Mutating a minibinder against an L,D-transpeptidase domain

The binder covers a patch of strands and loops on its target, an L,D-TPase catalytic domain-containing protein. This surface mixes nonpolar and aromatic side chains with exposed backbone and several arginines.

Target sequence: MPTLVFSNAYRTLAWPALGLKWSARSGPWGEGELPAGRYLIGRREIVPYSSRVPEGFRDGSGQGYFVPIYPTFPTHRGKDGRLGIHPDGNKPGTRGCIGIQREHAKDFYEHIVKTPINAHLTLEVR

Starting binder, 71 residues: MEYIPQLVTLEDGSEEVLAIRFRDVREGRATLEEAAERARAKVGGVSDESMARSLEVVRERAEADLEWLNQ

Predicted starting complex, target first:
Amino acid sequence: MPTLVFSNAYRTLAWPALGLKWSARSGPWGEGELPAGRYLIGRREIVPYSSRVPEGFRDGSGQGYFVPIYPTFPTHRGKDGRLGIHPDGNKPGTRGCIGIQREHAKDFYEHIVKTPINAHLTLEVR
Amino acid sequence: MEYIPQLVTLEDGSEEVLAIRFRDVREGRATLEEAAERARAKVGGVSDESMARSLEVVRERAEADLEWLNQ
Repeated sequence: MPTLVFSNAYRTLAWPALGLKWSARSGPWGEGELPAGRYLIGRREIVPYSSRVPEGFRDGSGQGYFVPIYPTFPTHRGKDGRLGIHPDGNKPGTRGCIGIQREHAKDFYEHIVKTPINAHLTLEVR
Repeated sequence: MEYIPQLVTLEDGSEEVLAIRFRDVREGRATLEEAAERARAKVGGVSDESMARSLEVVRERAEADLEWLNQ
């Protein structure tokens, strides 16, 4: 069972083991929505919640984060840059990352940083 | 920025995560292939075929990360 499940069609990021879900979207900018498949989550490489992230990764408080994700398959999306999960910024949509609805994005962050830093966390994108 | 994880299949059919030390690649102390081989050695039991397929995936992401950091 993956740690997280993201559905493009339902615009939801779910954490089944915790019974939680958040509204989230990928695309439509750049090369579009995140491709379906399995991804590894970069728990160790999370950019922590702060004002030091780009504006597009900030929630309404002026702070944000970036949770890197790594496809287990070729995506052919190198020009979109790093892929990850972050707050949906001031313009709805992303260039392929998963943007969590701003009002709830910090709640997701608070859950994921409680996982052990060495945890092997996975994401399934549908 | 320090590690890129990649999924590999071991010779017994199980899956394992390689933690490739991307900092060494970014700072020019190793090629991606060298860093990947160091990670492979720590895991053990990764076939040449699984390693080659995984490197293709990792190379795509490493190039994107390098371009992102250089902007």

All structures and outcomes here come from computation, and none is measured. Each variant is made from, and compared with, the best binder so far, called the working design.

1. Q: Binder Tyr3 lies against target Arg44 and makes a backbone hydrogen bond to target Glu45, while binder Glu15 and Asp65 form salt bridges with target Arg38 and Arg82. What happens to affinity with Y3L+E15D+D65G?

A: Predicted affinity falls, and the binder has no reliable placement. Disrupted salt bridges may contribute, but the three effects cannot be separated.

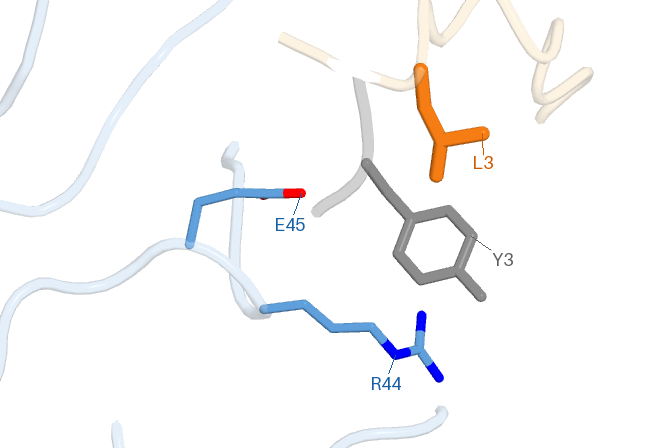
Y3L beside target Arg44 and Glu45, with the old side chain gray, the new one orange and target residues blue. Dashes in these pictures mark polar contacts in a single prediction; the text counts only contacts that most of the models share.

2. Q: Glu60, in the binder's third helix, touches target Pro74 and hydrogen-bonds to target Thr75 and the backbone of Thr75 and His76. What does E60L do to the interaction?

A: It loosens the predicted interaction, leaving the docking uncertain. Leucine's side chain cannot make those hydrogen bonds, which probably explains the loss.

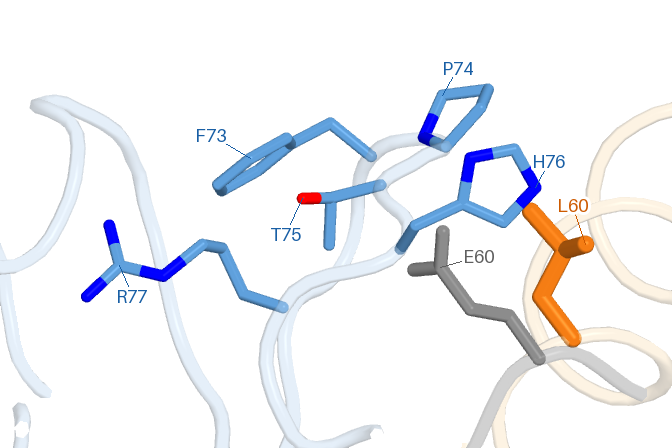
E60L beside the target loop from Phe73 to Arg77.

3. Q: Glu67, in the same helix, has no lasting contact with the target. Weaker or stronger: the binder with E67R?

A: Stronger in the model, so E67R joins the working design. Arg67 hydrogen-bonds to the backbone of target Gly78, plausibly because arginine offers a donor with long reach. Binder Arg61 also gains contact with target Tyr70 and loses a hydrogen bond to target Gly81.

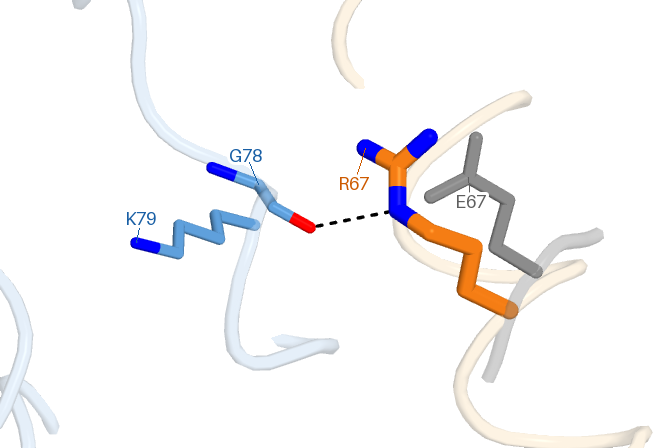
E67R near target Gly78 and Lys79.

4. Q: Binder Glu2 makes a backbone hydrogen bond to target Glu45. On the third helix, Val57 meets target Thr72, Phe73 and Pro74, and Arg61 meets target Tyr70, Pro71 and Leu83. Does E2D+V57W+R61E tighten or loosen the modelled complex?

A: It loosens the modelled complex greatly, and no dependable arrangement emerges. Tryptophan's bulk and the charge reversal are both possible causes.

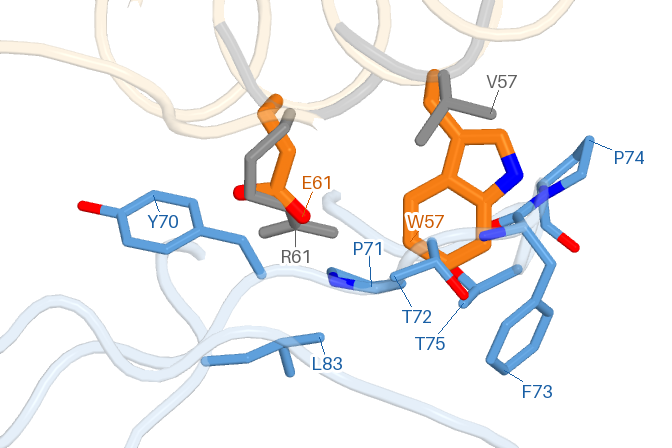
V57W+R61E overlaid on the working design's pose, near target Tyr70 to Thr75 and Leu83.

5. Q: Binder Glu2 bonds to target Glu45, Glu60 holds the target's Thr75 loop, and Arg61 rests against target Tyr70, Pro71 and Leu83. What does E2N+E60Y+R61K mean for target engagement?

A: Far weaker engagement is predicted, without a clear binding position. Losing Glu60 may matter, as in variant 2, though its share is not isolated.

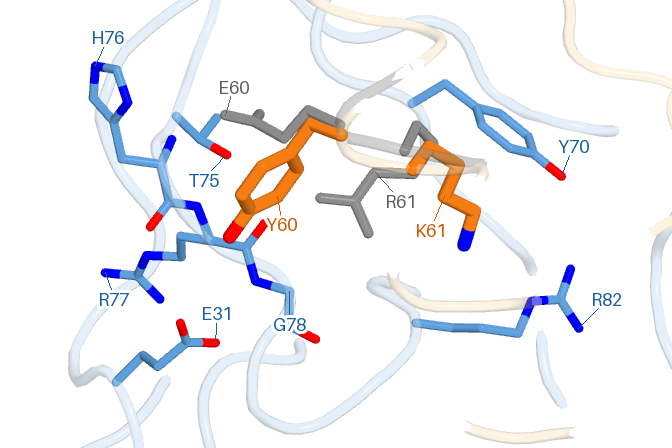
E60Y+R61K overlaid on the working design's pose, near target Tyr70, Thr75 to Gly78 and Arg82.

6. Q: Binder Leu7 and Val57 both touch target Thr72, Glu15 pairs with target Arg38, and Arg67 bonds to target Gly78. What happens to affinity with L7Y+E15S+V57I+R67E?

A: Predicted affinity falls sharply, and the new contacts are uncertain. The variant removes a salt-bridging acid, enlarges a strand residue and undoes E67R, any of which could hurt.

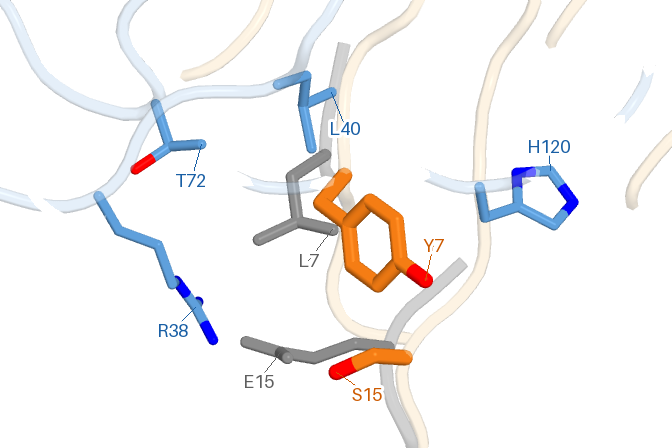
L7Y+E15S overlaid on the working design's pose, near target Arg38, Leu40, Thr72 and His120.

7. Q: Pro5, in the binder's first strand, nestles against target Leu40 and Tyr70. What does P5V do to the interaction?

A: It greatly loosens the predicted interaction, and the model cannot place the binder reliably. Since valine is also nonpolar, proline's ring shape or backbone restraint is probably what counts.

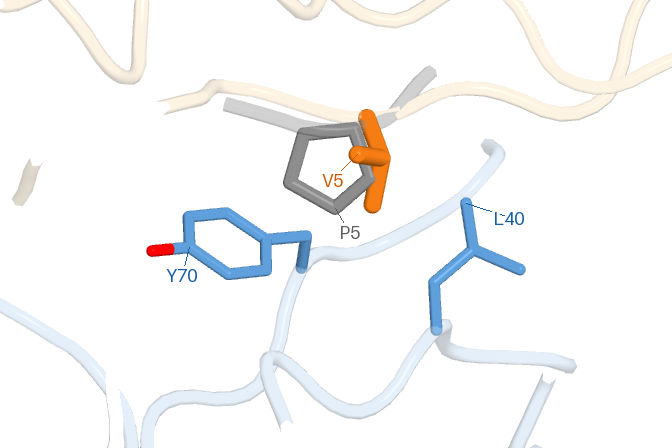
P5V overlaid on the working design's pose, near target Leu40 and Tyr70.

8. Q: Leu7, on the same binder strand, contacts target Thr72. Weaker or stronger: the binder with L7F?

A: Far weaker by prediction, with no trustworthy docking. A rigid aromatic ring may not fit here, which would also agree with the tyrosine in variant 6.

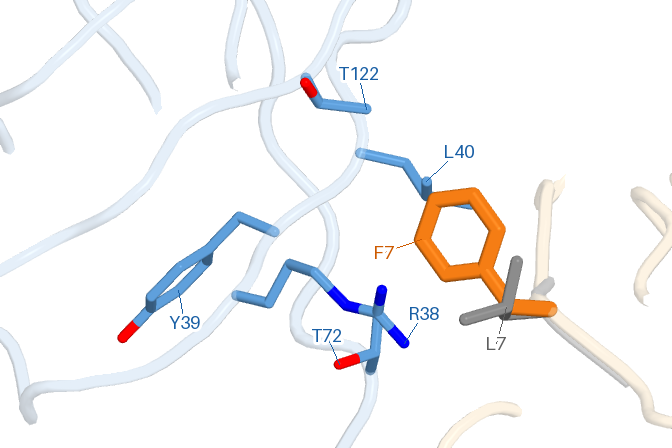
L7F overlaid on the working design's pose, near target Arg38, Leu40 and Thr72.

9. Q: Asp65, on the binder's third helix, lies against target Arg82 in a salt bridge. Does D65Y tighten or loosen the complex?

A: It loosens the modelled complex greatly, leaving its geometry unresolved. This particular working design may depend on the charge pair, or may accommodate the ring poorly.

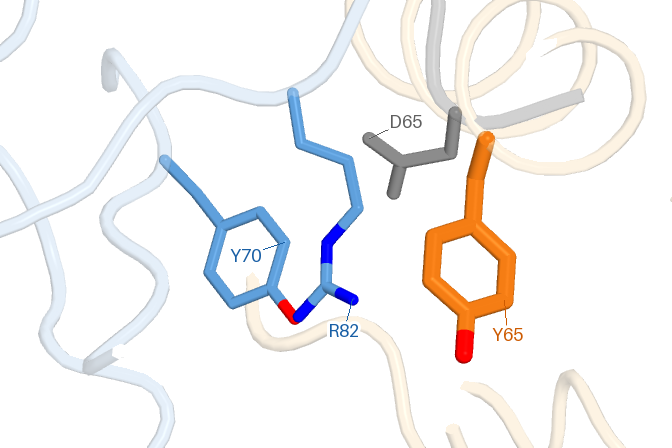
D65Y near target Tyr70 and Arg82.

10. Q: Binder Val17 touches target Leu40 and His120, Trp68 touches target Gly81 and Arg82, and Glu60 and Arg61 hold the target around Thr75 and Pro71. What follows for engagement from V17L+E60Y+R61V+W68E?

A: Much weaker engagement is expected, and no convincing complex forms in the model. Replacing three contacting helix residues together is a likely reason.

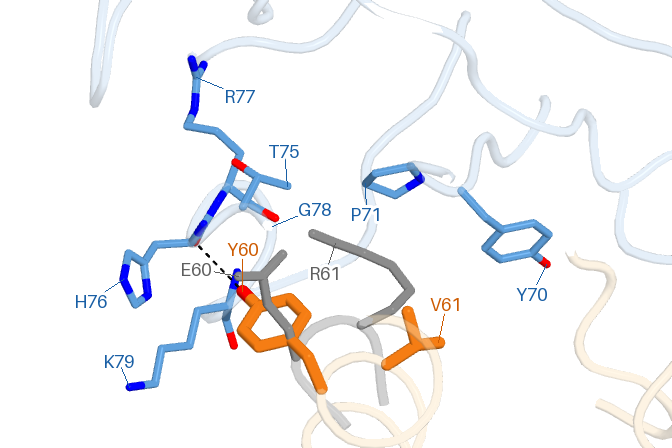
E60Y+R61V near target Tyr70, Pro71 and Thr75 to Lys79.

11. Q: Binder Val57 sits against target Thr72, Phe73 and Pro74. What happens to affinity with V57I?

A: Predicted affinity holds about steady, and the working design keeps valine. Isoleucine touches the same residues, so its extra carbon seems to fit without adding much.

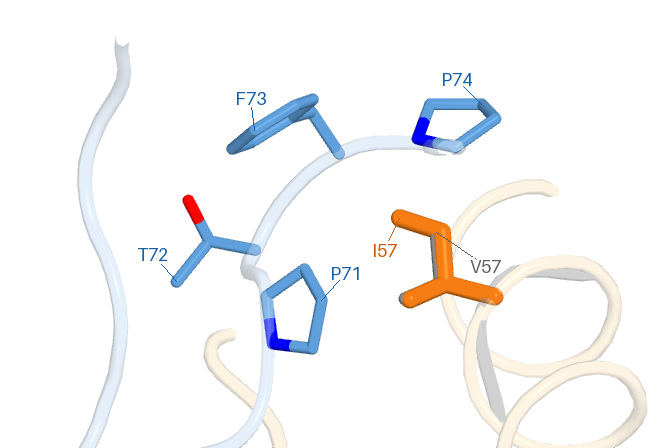
V57I beside target Pro71 to Pro74.

12. Q: Ala19, in the binder's second strand, makes no consistent target contact. What does A19D do to the interaction?

A: It tightens the predicted interaction and is carried forward. Asp19 forms a salt bridge with target Arg44, the likely source of the gain.

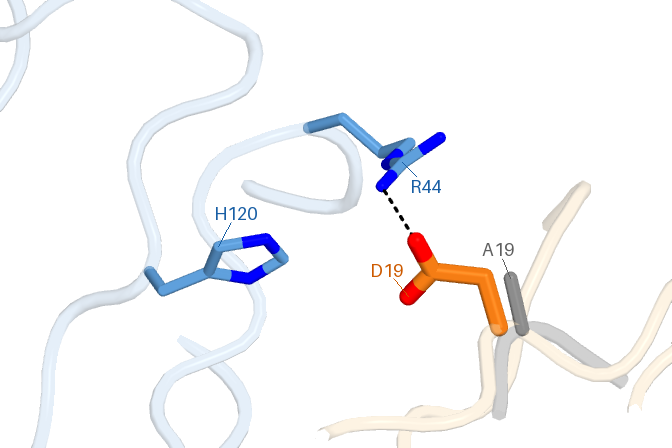
A19D near target Arg44 and His120.

13. Q: Binder Asp19 pairs with target Arg44, Leu7 and Val57 meet target Thr72, and Arg61 contacts target Tyr70, Pro71, Leu83 and the Arg77 backbone. Weaker or stronger: the binder with L7F+D19N+V57L+R61G?

A: Far weaker in the model, with no settled placement. L7F is already harmful alone, and losing the salt bridge and the arginine may add to the cost.

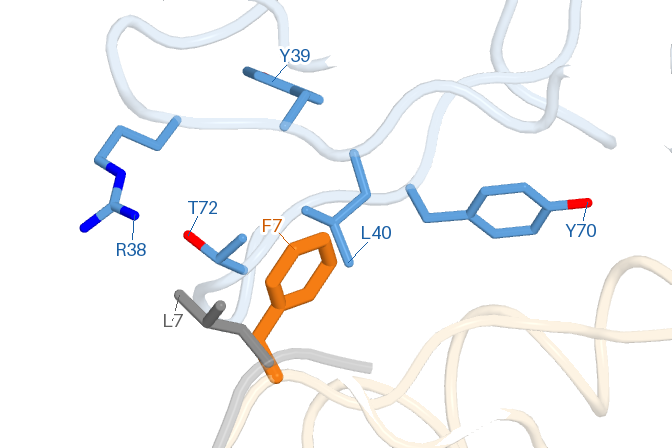
L7F overlaid on the working design's pose, near target Arg38, Leu40, Tyr70 and Thr72.

14. Q: Binder Tyr3 contacts target Arg44 and Glu45, Leu7 touches target Thr72, and Val57 covers target Thr72 to Pro74. Does Y3W+L7I+V57I tighten or loosen the complex?

A: It tightens the modelled complex, and all three mutations are kept. Trp3 and Ile57 preserve the earlier contacts, Ile7 also reaches target Leu40, and binder Gln6 gains a hydrogen bond to the backbone of target Pro71. Since V57I alone is neutral, a better-seated first strand is plausible, though no single mutation can be credited.

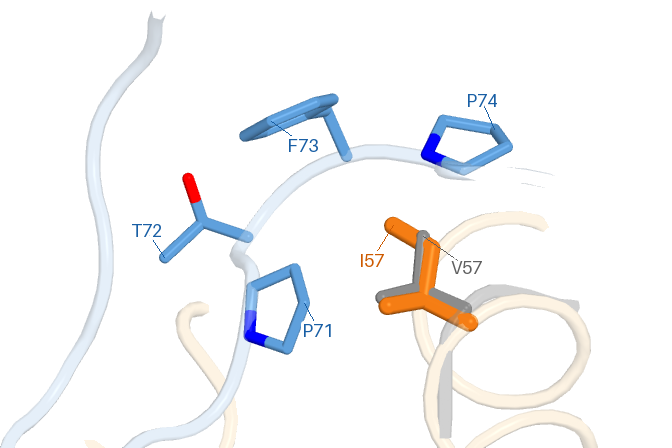
V57I next to target Pro71, Thr72, Phe73 and Pro74.

15. Q: Binder Asp65 pairs with target Arg82, while Glu16 on the second strand and Ser54 and Leu66 on the third helix make no regular target contact. What does E16A+S54A+D65Y+L66E mean for engagement?

A: Stronger engagement is predicted, and this becomes the working design. Tyr65 leans on target Arg82 without a salt bridge, and the other new residues stay off the interface. Binder Trp3 gains a backbone hydrogen bond to target Tyr70, and Gln6 meets target Thr72. However, binder Ile4 leaves target Tyr70, Trp68 leaves target Arg82, and Glu2 nears the like-charged target Glu45. D65Y alone is very costly in variant 9, so its effect appears to depend on the surrounding sequence. The contacts do not explain how.

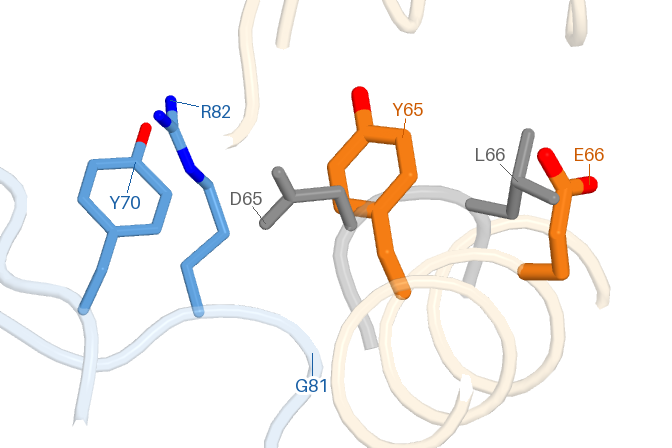
D65Y+L66E near target Tyr70, Gly81 and Arg82.

16. Q: Binder Trp3 contacts target Arg44, Glu45 and Tyr70, Ile57 and Glu60 span target Thr72 to His76, and Tyr65 meets target Arg82. What happens to affinity with W3Y+I57L+E60Y+Y65Q?

A: Predicted affinity drops steeply, and the binding position is uncertain. Losing Glu60's hydrogen bonds is again a suspect, though the other mutations may contribute.

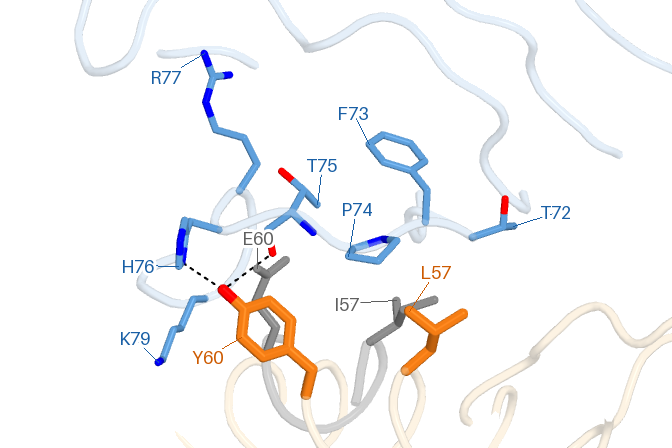
E60Y+I57L near target Thr72 to Arg77.

The best design overall is variant 15, predicted to bind far better than the start. It carries Y3W+L7I+E16A+A19D+S54A+V57I+D65Y+L66E+E67R.

Final sequence: MEWIPQIVTLEDGSEAVLDIRFRDVREGRATLEEAAERARAKVGGVSDESMARALEIVRERAEAYERWLNQ

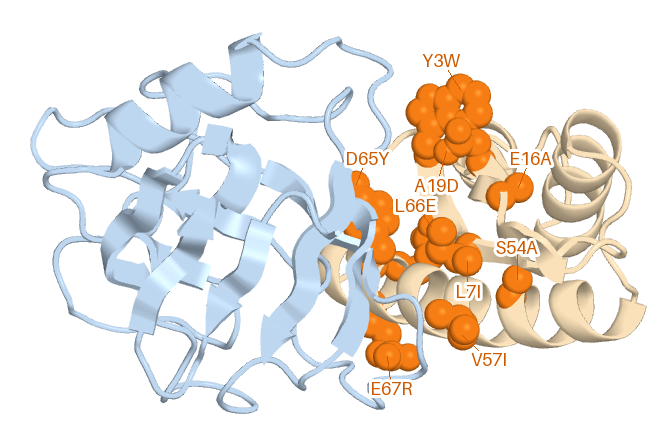
The final complex, with the target pale blue, the binder pale orange and side chains that differ from the start as orange spheres.

On the binder's strands, the predictions favor an aromatic residue at 3 against target Arg44, proline at 5 against target Leu40 and Tyr70, and a branched aliphatic residue at 7. Acids at 15 and 19 complement target Arg38 and Arg44, although only position 19 is tested alone.

On the third helix, they favor valine or isoleucine at 57, glutamate at 60 to hydrogen-bond with the target's Thr75 loop, and probably arginine at 61, which is only replaced alongside other mutations. Arginine at 67 helps when introduced, though its hydrogen bond is absent from the final model. Position 65 faces target Arg82 and takes aspartate or, in a suitable background, tyrosine. The predictions argue against replacing binder Pro5 or Glu60, placing an aromatic ring at 7, or changing several contacting helix residues at once.